Q: What are the two sequences?

A: The target is small ribosomal subunit protein bS20 from an Elusimicrobiota bacterium: MAKIKKTGRHTGAIKTARQALKRRRQNYFKKEQIKAIFKTAVGASTAKDKPKIITSLSEFSSKIDKAVKTGLLHWRTAARRKSYLARMANGTGAAPKAGSGASPKISS

The starting binder is a nanobody: QVQLQESGGGLVQPGGSLRLSCAASGSISGRKALGWYRQPPGKQREWVATILTRGMKSYADSVKGRFAISRDNAKNTVYLQMNDLKPEDTAVYYCNAQDYPYDSWGQGTQVTVSS

Here is the predicted structure of the unmutated complex.
């Protein structure tokens, strides 16, 4: 009777675990970058620094749209964040409070 | 991340002038926005002026026509020329550089406008 020999592949699980950890670290940094740019954009709006509002919104849109494309964030989350920044940039200074269901007015 | 150091502050009489400088530890040519903020005694930091990479400038209403921002990319320096100074201009002045994902800030220079 011929003996059956098995060739095992046991290093794949270790390699997969290392890749998962690396991705988790990268995702954390990407999310932290998006949060930092969001804070900068809010701060520029509060300070009425119009040039910085423009550059901060452009950078935020770039980073958050890429995060949606790569699956890091859901598109509804990105849309809510962009909407909040647009309202801040239009000079209201604060997010609408509970009970406000209308879109913010946009004036030039 | 660039390090910023302000200089040129001091005591000046109303109507006088000062020129603030902000030296950067590295290139500022790639920074999209460079600017000045100030913190009056007991008040929150407020925006003063911003210069964009392409040279577009913007000012807070309280300083328009009196202050002028400029940059020298070869010297990695941002300037604020302050003319017709008033007591309400008394503050610590901070240089700011947009440095993604975080802004860079200097430690500040004191400007005091007093008789």
């Amino acid at each position: 009777m011929a003996k059956i020999k098995k060739t095992g592949r046991h290093t794949g699980a270790i390699k997969t675990a290392r890749q998962a950890l690396k991705r988790r670290r990268q995702n954390y940094f990407k999310k932290e970058q998006i949060k930092a740019i969001f804070k900068t954009a809010v701060g520029a709006s509060t300070a009425k620094d119009k040039p910085k509002i423009i550059t901060s919104l452009s950078e935020f849109s770039s980073k958050i749209d890429k995060a949606v494309k790569t699956g890091l964030l859901h598109w509804r989350t990105a849309a809510r964040r962009k909407s909040y920044l647009a309202r801040m940039a239009n000079g209201t200074g604060a997010a609408p409070k509970a009970g406000s269901g209308a879109s913010p007015k946009i004036s030039s | 991340q660039v390090q910023l150091q302000e200089s040129g502050g001091g005591l000046v009489q109303p109507g006088g002038s000062l020129r603030l400088s902000c030296a950067a530890s590295g290139s500022i040519s790639g920074r999209k926005a460079l600017g000045w903020y100030r913190q009056p005694p007991g008040k929150q930091r407020e925006w003063v002026a911003t210069i964009l990479t392409r040279g577009m400038k913007s000012y807070a209403d309280s300083v328009k026509g009196r202050f002028a921002i400029s940059r020298d990319n070869a010297k990695n320096t941002v300037y604020l020329q302050m003319n017709d100074l008033k007591p309400e201009d008394t503050a610590v002045y901070y240089c700011n550089a947009q440095d993604y994902p975080y802004d860079s800030w200097g430690q500040g220079t004191q400007v005091t406008v007093s008789s």

Q: Where is the site?

A: It is a mostly helical surface running from target Q33 to K63, with the loop residues D49, P104 and K105. Nanobody residues are numbered sequentially, not by an antibody scheme. All structures and outcomes here are model predictions, untested by experiment.

Q: How does the mutant L34M/S58D/D99W/P101Y do?

A: It edits all three CDRs of a starting design that has no reliable pose, so the old residues have no assignable contacts. It ranks worse than the start and has no reliable pose either, leaving no structural explanation.

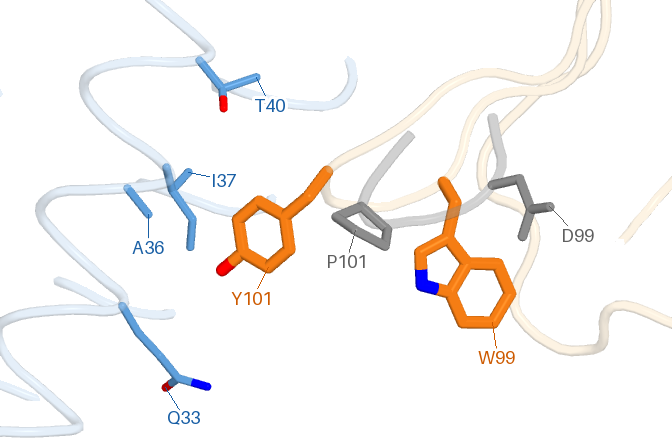
P101Y and D99W near target Q33, A36, I37 and T40, with old side chains gray, new ones orange and target residues blue. In every panel, a dashed line is a polar contact in that particular model; the discussion ignores those that don't recur across predictions.

Q: What about T50A/L52A/Y100V/Y102S?

A: These shrink four side chains in CDR2 and CDR3, none with a known partner. The mutant is less likely to bind, by the model. Its pose stays uncertain, though removing two aromatic rings may take away useful packing surface.

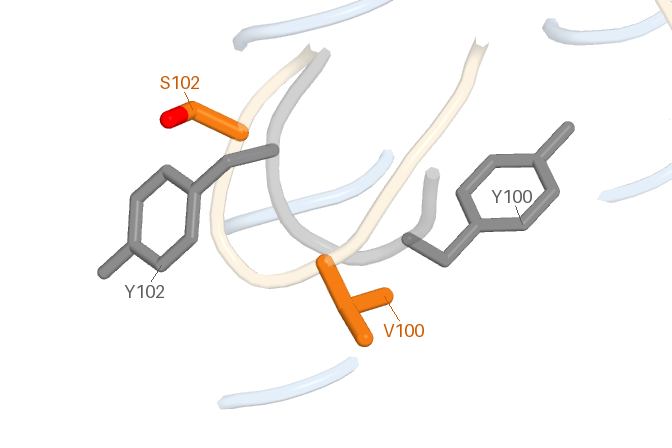
Y100V and Y102S, with no target residue close enough to draw.

Q: And S58L/Y102H/D103E?

A: This puts a leucine in CDR2, swaps a CDR3 ring and lengthens the acid beside it, again without known contacts. It is predicted to bind worse. No dependable pose emerges to say which edit is responsible.

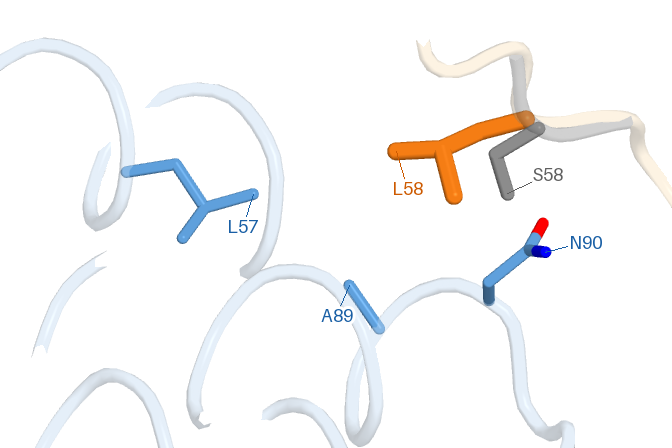
S58L near target L57, A89 and N90.

Q: What does T53R do alone?

A: It replaces an unplaced CDR2 threonine with a long, positive side chain. The ranking is essentially unchanged and the pose unresolved, so the start remains the current lead.

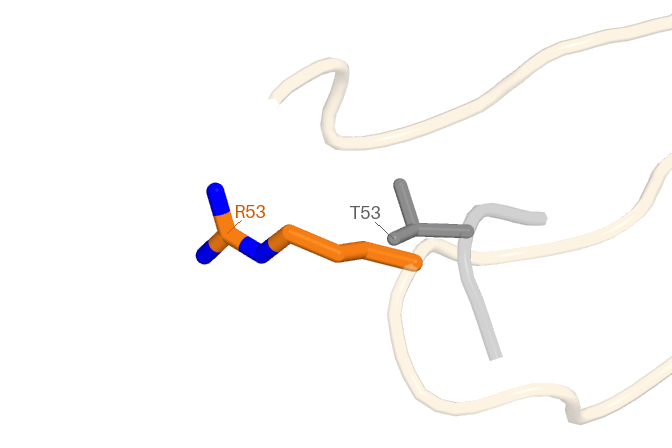
T53R, with no target residue close enough to draw.

Q: How about Y102D/D103Y?

A: Two CDR3 neighbors with no established contacts trade places. The swap is predicted to impair binding, and the model still cannot place the nanobody with confidence.

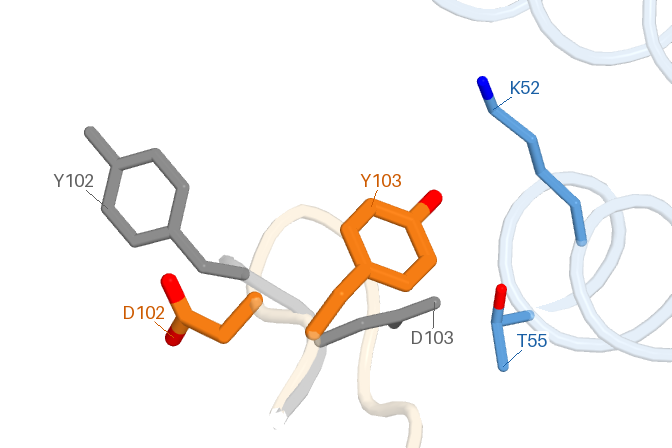
D103Y and Y102D near target K52 and T55.

Q: And D103T?

A: This removes the negative charge from that same aspartate. The mutant is predicted to bind more weakly. An acid could suit such a lysine-rich target, but without a trustworthy pose that is only an inference.

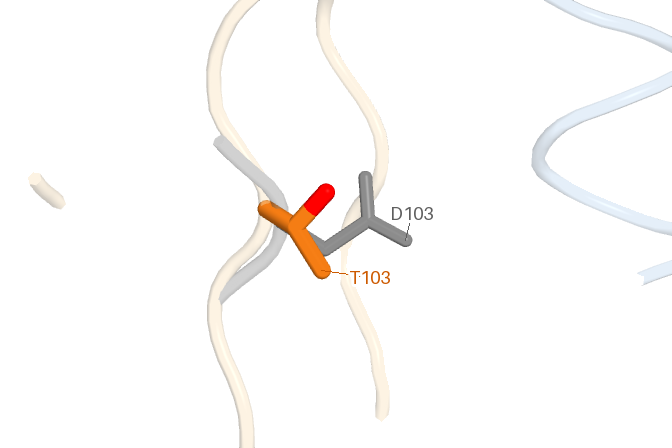
D103T, with no target residue close enough to draw.

Q: What happens with P101Y by itself?

A: The CDR3 proline has no defined partner. Replacing it is predicted to improve binding, and this mutant becomes the current lead. A credible pose appears, with Y101 packing against target E59 and hydrogen bonding to it. Tyrosine offers a ring and a hydroxyl, and losing proline may also free the loop's backbone. The first mutant included this edit, so its other edits apparently masked the benefit.

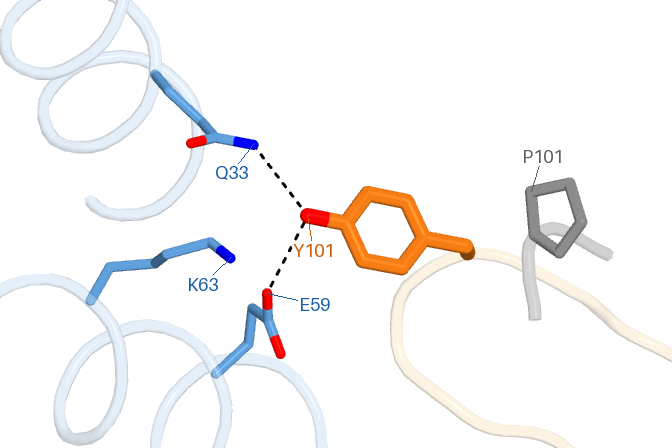
P101Y near target Q33, E59 and K63.

Q: What does K32R/L52H/S58N/Y100F do to that design?

A: In the binder, K32 hydrogen bonds to target S58, L52 rests on target I54, and S58 grazes target K50. Binder Y100 lies against target I37, T40, S56 and E59. The mutant ranks far worse and loses the defined pose. The substitutions are mostly modest, but they disturb several contacts at once, so none can be singled out.

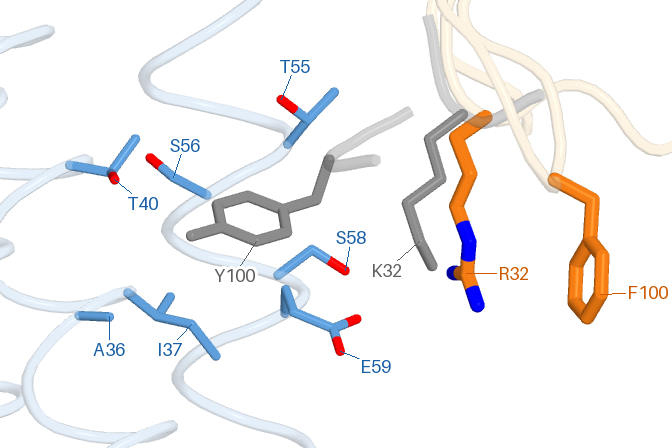
Y100F and K32R near target I37, T40, S56, S58 and E59.

Q: How does L52Y/D99W fare?

A: Binder L52 packs against target I54, while D99 in CDR3 only brushes target T55. The pair is predicted to bind worse, and the pose becomes uncertain. Two larger rings may be hard to accommodate together here.

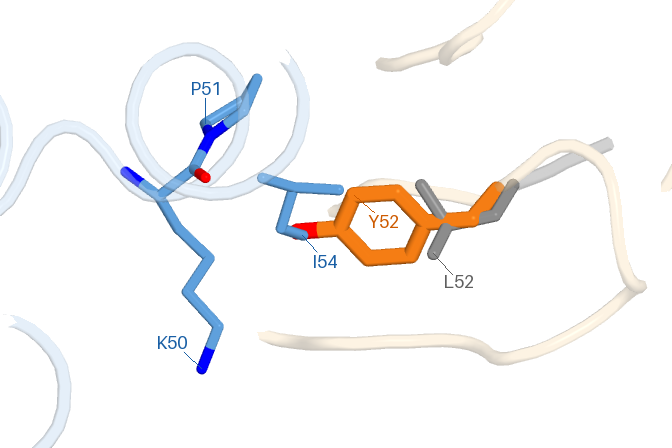
L52Y near target K50, P51 and I54.

Q: And L52Y/Q98F/D99R?

A: Besides those two positions, this changes binder Q98, which lightly touches target P51, K52 and T55. It ranks about the same, so the current lead stays. The pose shifts: F98 packs against target T40, K52 and T55, while Y52 skims target P51, I54 and T55, and R99 just reaches target E59. Binder Y100 gains target K63, but Y101 loses its packing on E59. Gains and losses may roughly cancel.

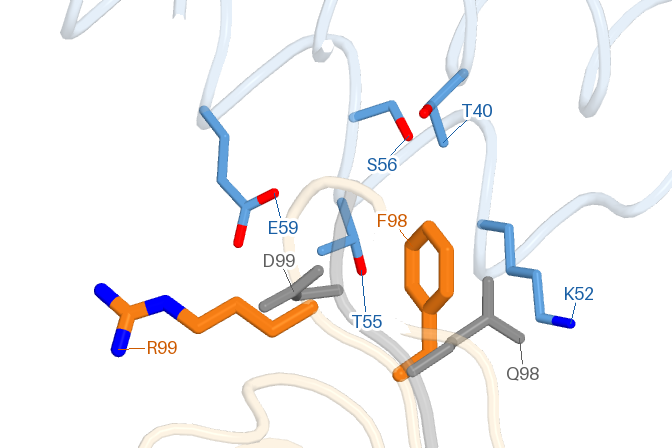
Q98F and D99R near target T40, K52, T55, S56 and E59.

Q: What about A33I/L52F?

A: Binder A33 in CDR1 has slight contact with target P51 and T55, and L52 sits on neighboring target I54. By the model, this mutant is much less likely to bind, and it has no reliable pose. Enlarging two hydrophobic side chains over the same helical patch could crowd it.

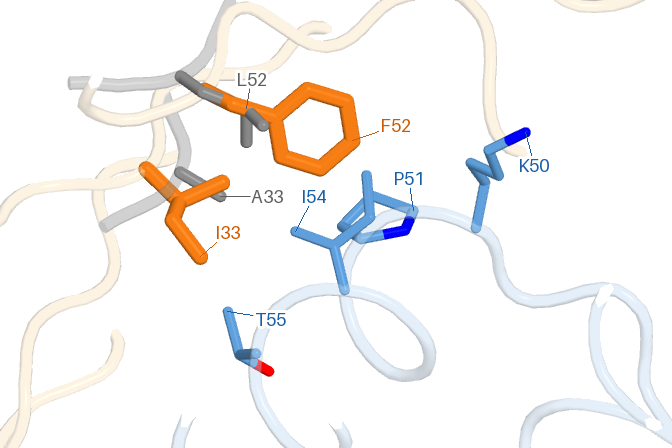
L52F and A33I near target K50, P51, I54 and T55.

Q: How does M56R/S58D/Q98F compare?

A: In CDR2, M56 has no consistent contact and S58 grazes target K50, while Q98 in CDR3 brushes target P51, K52 and T55. The mutant is predicted to bind more tightly and becomes the current lead. F98 packs against target T40, K52, T55 and S56, D58 against target P51, and R56 skims target I54. Framework W47 gains target K48, though binder Y101 stops packing on target E59. The phenylalanine plausibly fills space that glutamine left loose, but the three edits share the credit.

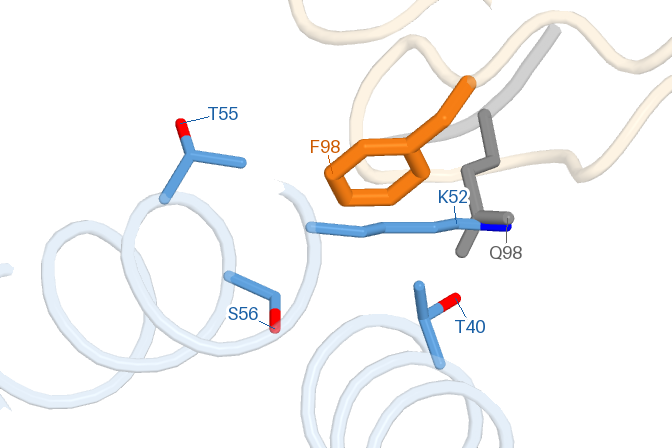
Q98F near target T40, K52, T55 and S56.

Q: What comes of T50P/L52R/N96S/Y101M?

A: Binder T50 hydrogen bonds to target D49 and packs on P51, and binder L52 covers target P51 and T55. N96 hydrogen bonds to target K52, while Y101 now both packs against and hydrogen bonds to target Q33. Predicted binding is far worse, with no dependable pose. Three hydrogen-bonding side chains change together, proline may distort the CDR2 strand, and arginine adds positive charge near target lysines. Any of these could contribute.

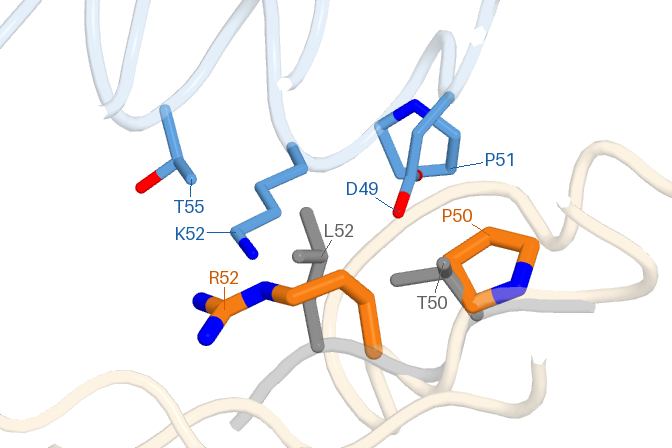
L52R and T50P near target D49, P51, K52 and T55.

Q: And A33D/L52Y/T53R/D99R?

A: Binder A33 just touches target K52, L52 packs on target P51 and T55, and neither T53 nor D99 has a lasting contact. This mutant ranks better and takes over as the current lead.

The pose shifts. D33 packs against and hydrogen bonds to target T55, and Y52 rests on target P51. R53 forms a salt bridge with target E59, which R99 also brushes. Binder D58 now pairs with target K50, and Y100 packs on target I37. In the framework, W47 leaves target K48 and D49 for K50, and Y37 loses target A47. Better charge matching is a plausible reason. T53R alone made no difference in the starting design, so any benefit from it seems to depend on context.

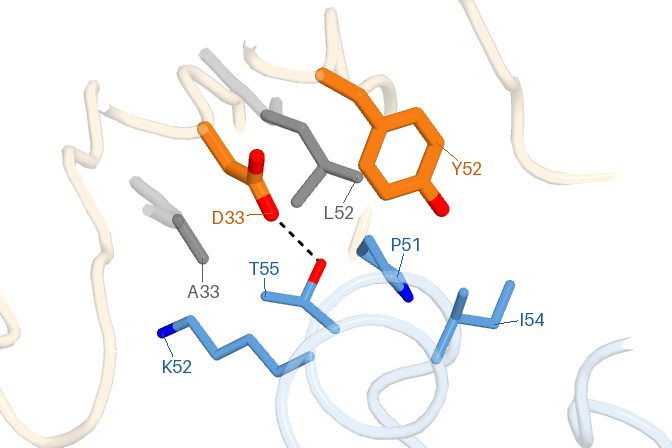
L52Y and A33D near target P51, K52, I54 and T55.

Q: What does R53K/N96D/R99F/Y101R do?

A: Binder R53 bridges to target E59, with R99 nearby. N96 hydrogen bonds to target K52, and Y101 lies on target Q33, A36 and I37. The mutant is predicted to bind far more weakly, and its pose is unresolved. Losing both arginines near the glutamate could matter, as could putting a charge on the largely nonpolar patch under Y101.

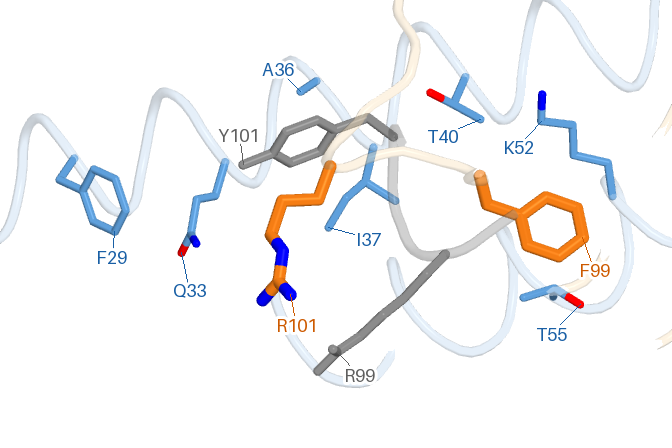
Y101R and R99F near target Q33, A36, I37, T40, K52 and T55.

Q: What about F98M alone?

A: Binder F98 packs against target T40, K52 and T55. Methionine here is predicted to impair binding greatly. It keeps K52 and T55 but loses T40. Binder N96 also loses its hydrogen bond to target K52, and Y100 loses both its packing on target I37 and its backbone hydrogen bond to target E59. Hydrophobicity alone seems insufficient: the flat, rigid ring probably holds the surrounding CDR3 in position.

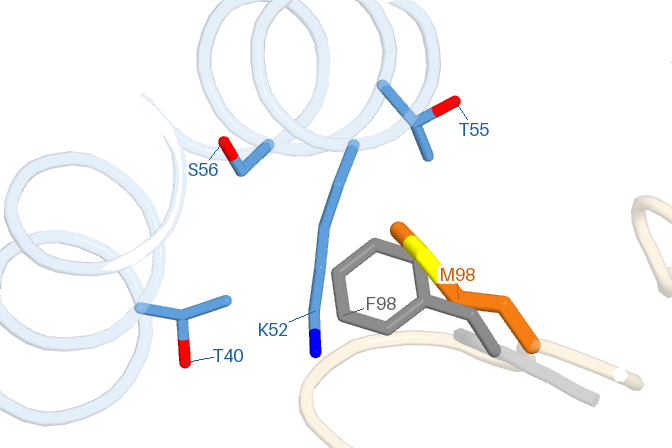
F98M near target T40, K52, T55 and S56.

Q: And N96Y/F98Y/Y101L?

A: Binder N96 supplies the hydrogen bond to target K52, F98 covers target T40, K52 and T55, and Y101 covers target Q33, A36 and I37. The mutant ranks worse. Y96 merely grazes K52. Y98 keeps K52 and T55 and hydrogen bonds to target E59, but loses T40. L101 keeps A36 and I37, while binder Y100 takes over Q33 with packing and a hydrogen bond. The new contacts apparently fail to offset the losses, though no single edit can be blamed.

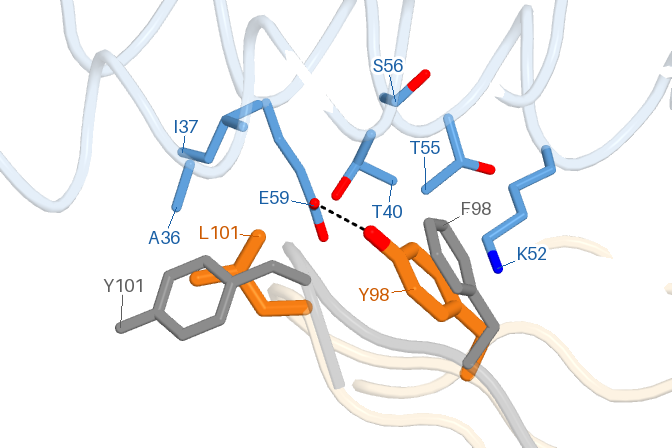
F98Y and Y101L near target A36, I37, T40, K52, T55 and E59.

Q: How does I28V/S29V do?

A: Neither CDR1 residue makes steady contact with the target. The mutant is predicted to bind better and becomes the current lead. The valines make no steady contact either, so the interface does not explain the gain. An effect on loop shape is possible.

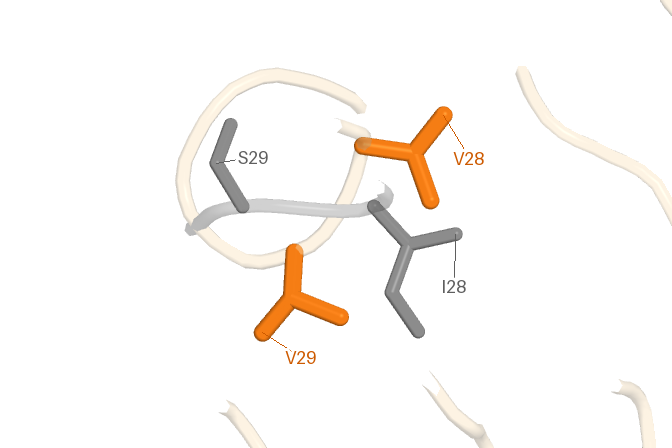
I28V and S29V, with no target residue close enough to draw.

Q: Which design is best overall?

A: That one, which carries I28V/S29V/A33D/L52Y/T53R/M56R/S58D/Q98F/D99R/P101Y. It ranks far better than the start, and the model is confident in its interface.

Its sequence is: QVQLQESGGGLVQPGGSLRLSCAASGSVVGRKDLGWYRQPPGKQREWVATIYRRGRKDYADSVKGRFAISRDNAKNTVYLQMNDLKPEDTAVYYCNAFRYYYDSWGQGTQVTVSS

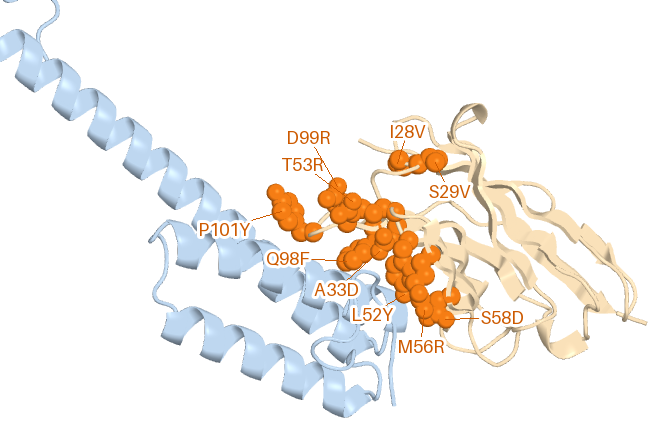
The final complex, with the target pale blue, the binder pale orange and side chains that differ from the start as orange spheres.

Q: What does this target want from a binder?

A: The predictions favor an aromatic CDR3 laid along the target's helices. Binder F98 covers target T40, K52 and T55. Y100 covers target I37, E59 and K63 and hydrogen bonds to E59 through its backbone, while Y101 covers target A36 and I37. Single edits support phenylalanine at 98 and tyrosine at 101 most directly. A second patch forms around target P51, against binder W47, T50 and Y52.

Around that packing, the model favors matched charges. Binder D58 pairs with target K50, D103 with target K52, and R99 with target E59. In this design R99 supplies that salt bridge in place of R53. Hydrogen bonds join binder D33 to target T55, N96 to target K52, and framework Y37 to target D49.

The predictions argue against methionine at binder position 98, returning to proline at 101, and giving up the aspartate at 103. With less certainty, since these edits come in groups, they also disfavor replacing N96 or Y100, tryptophan at 99, and enlarging both 33 and 52 with hydrophobic side chains.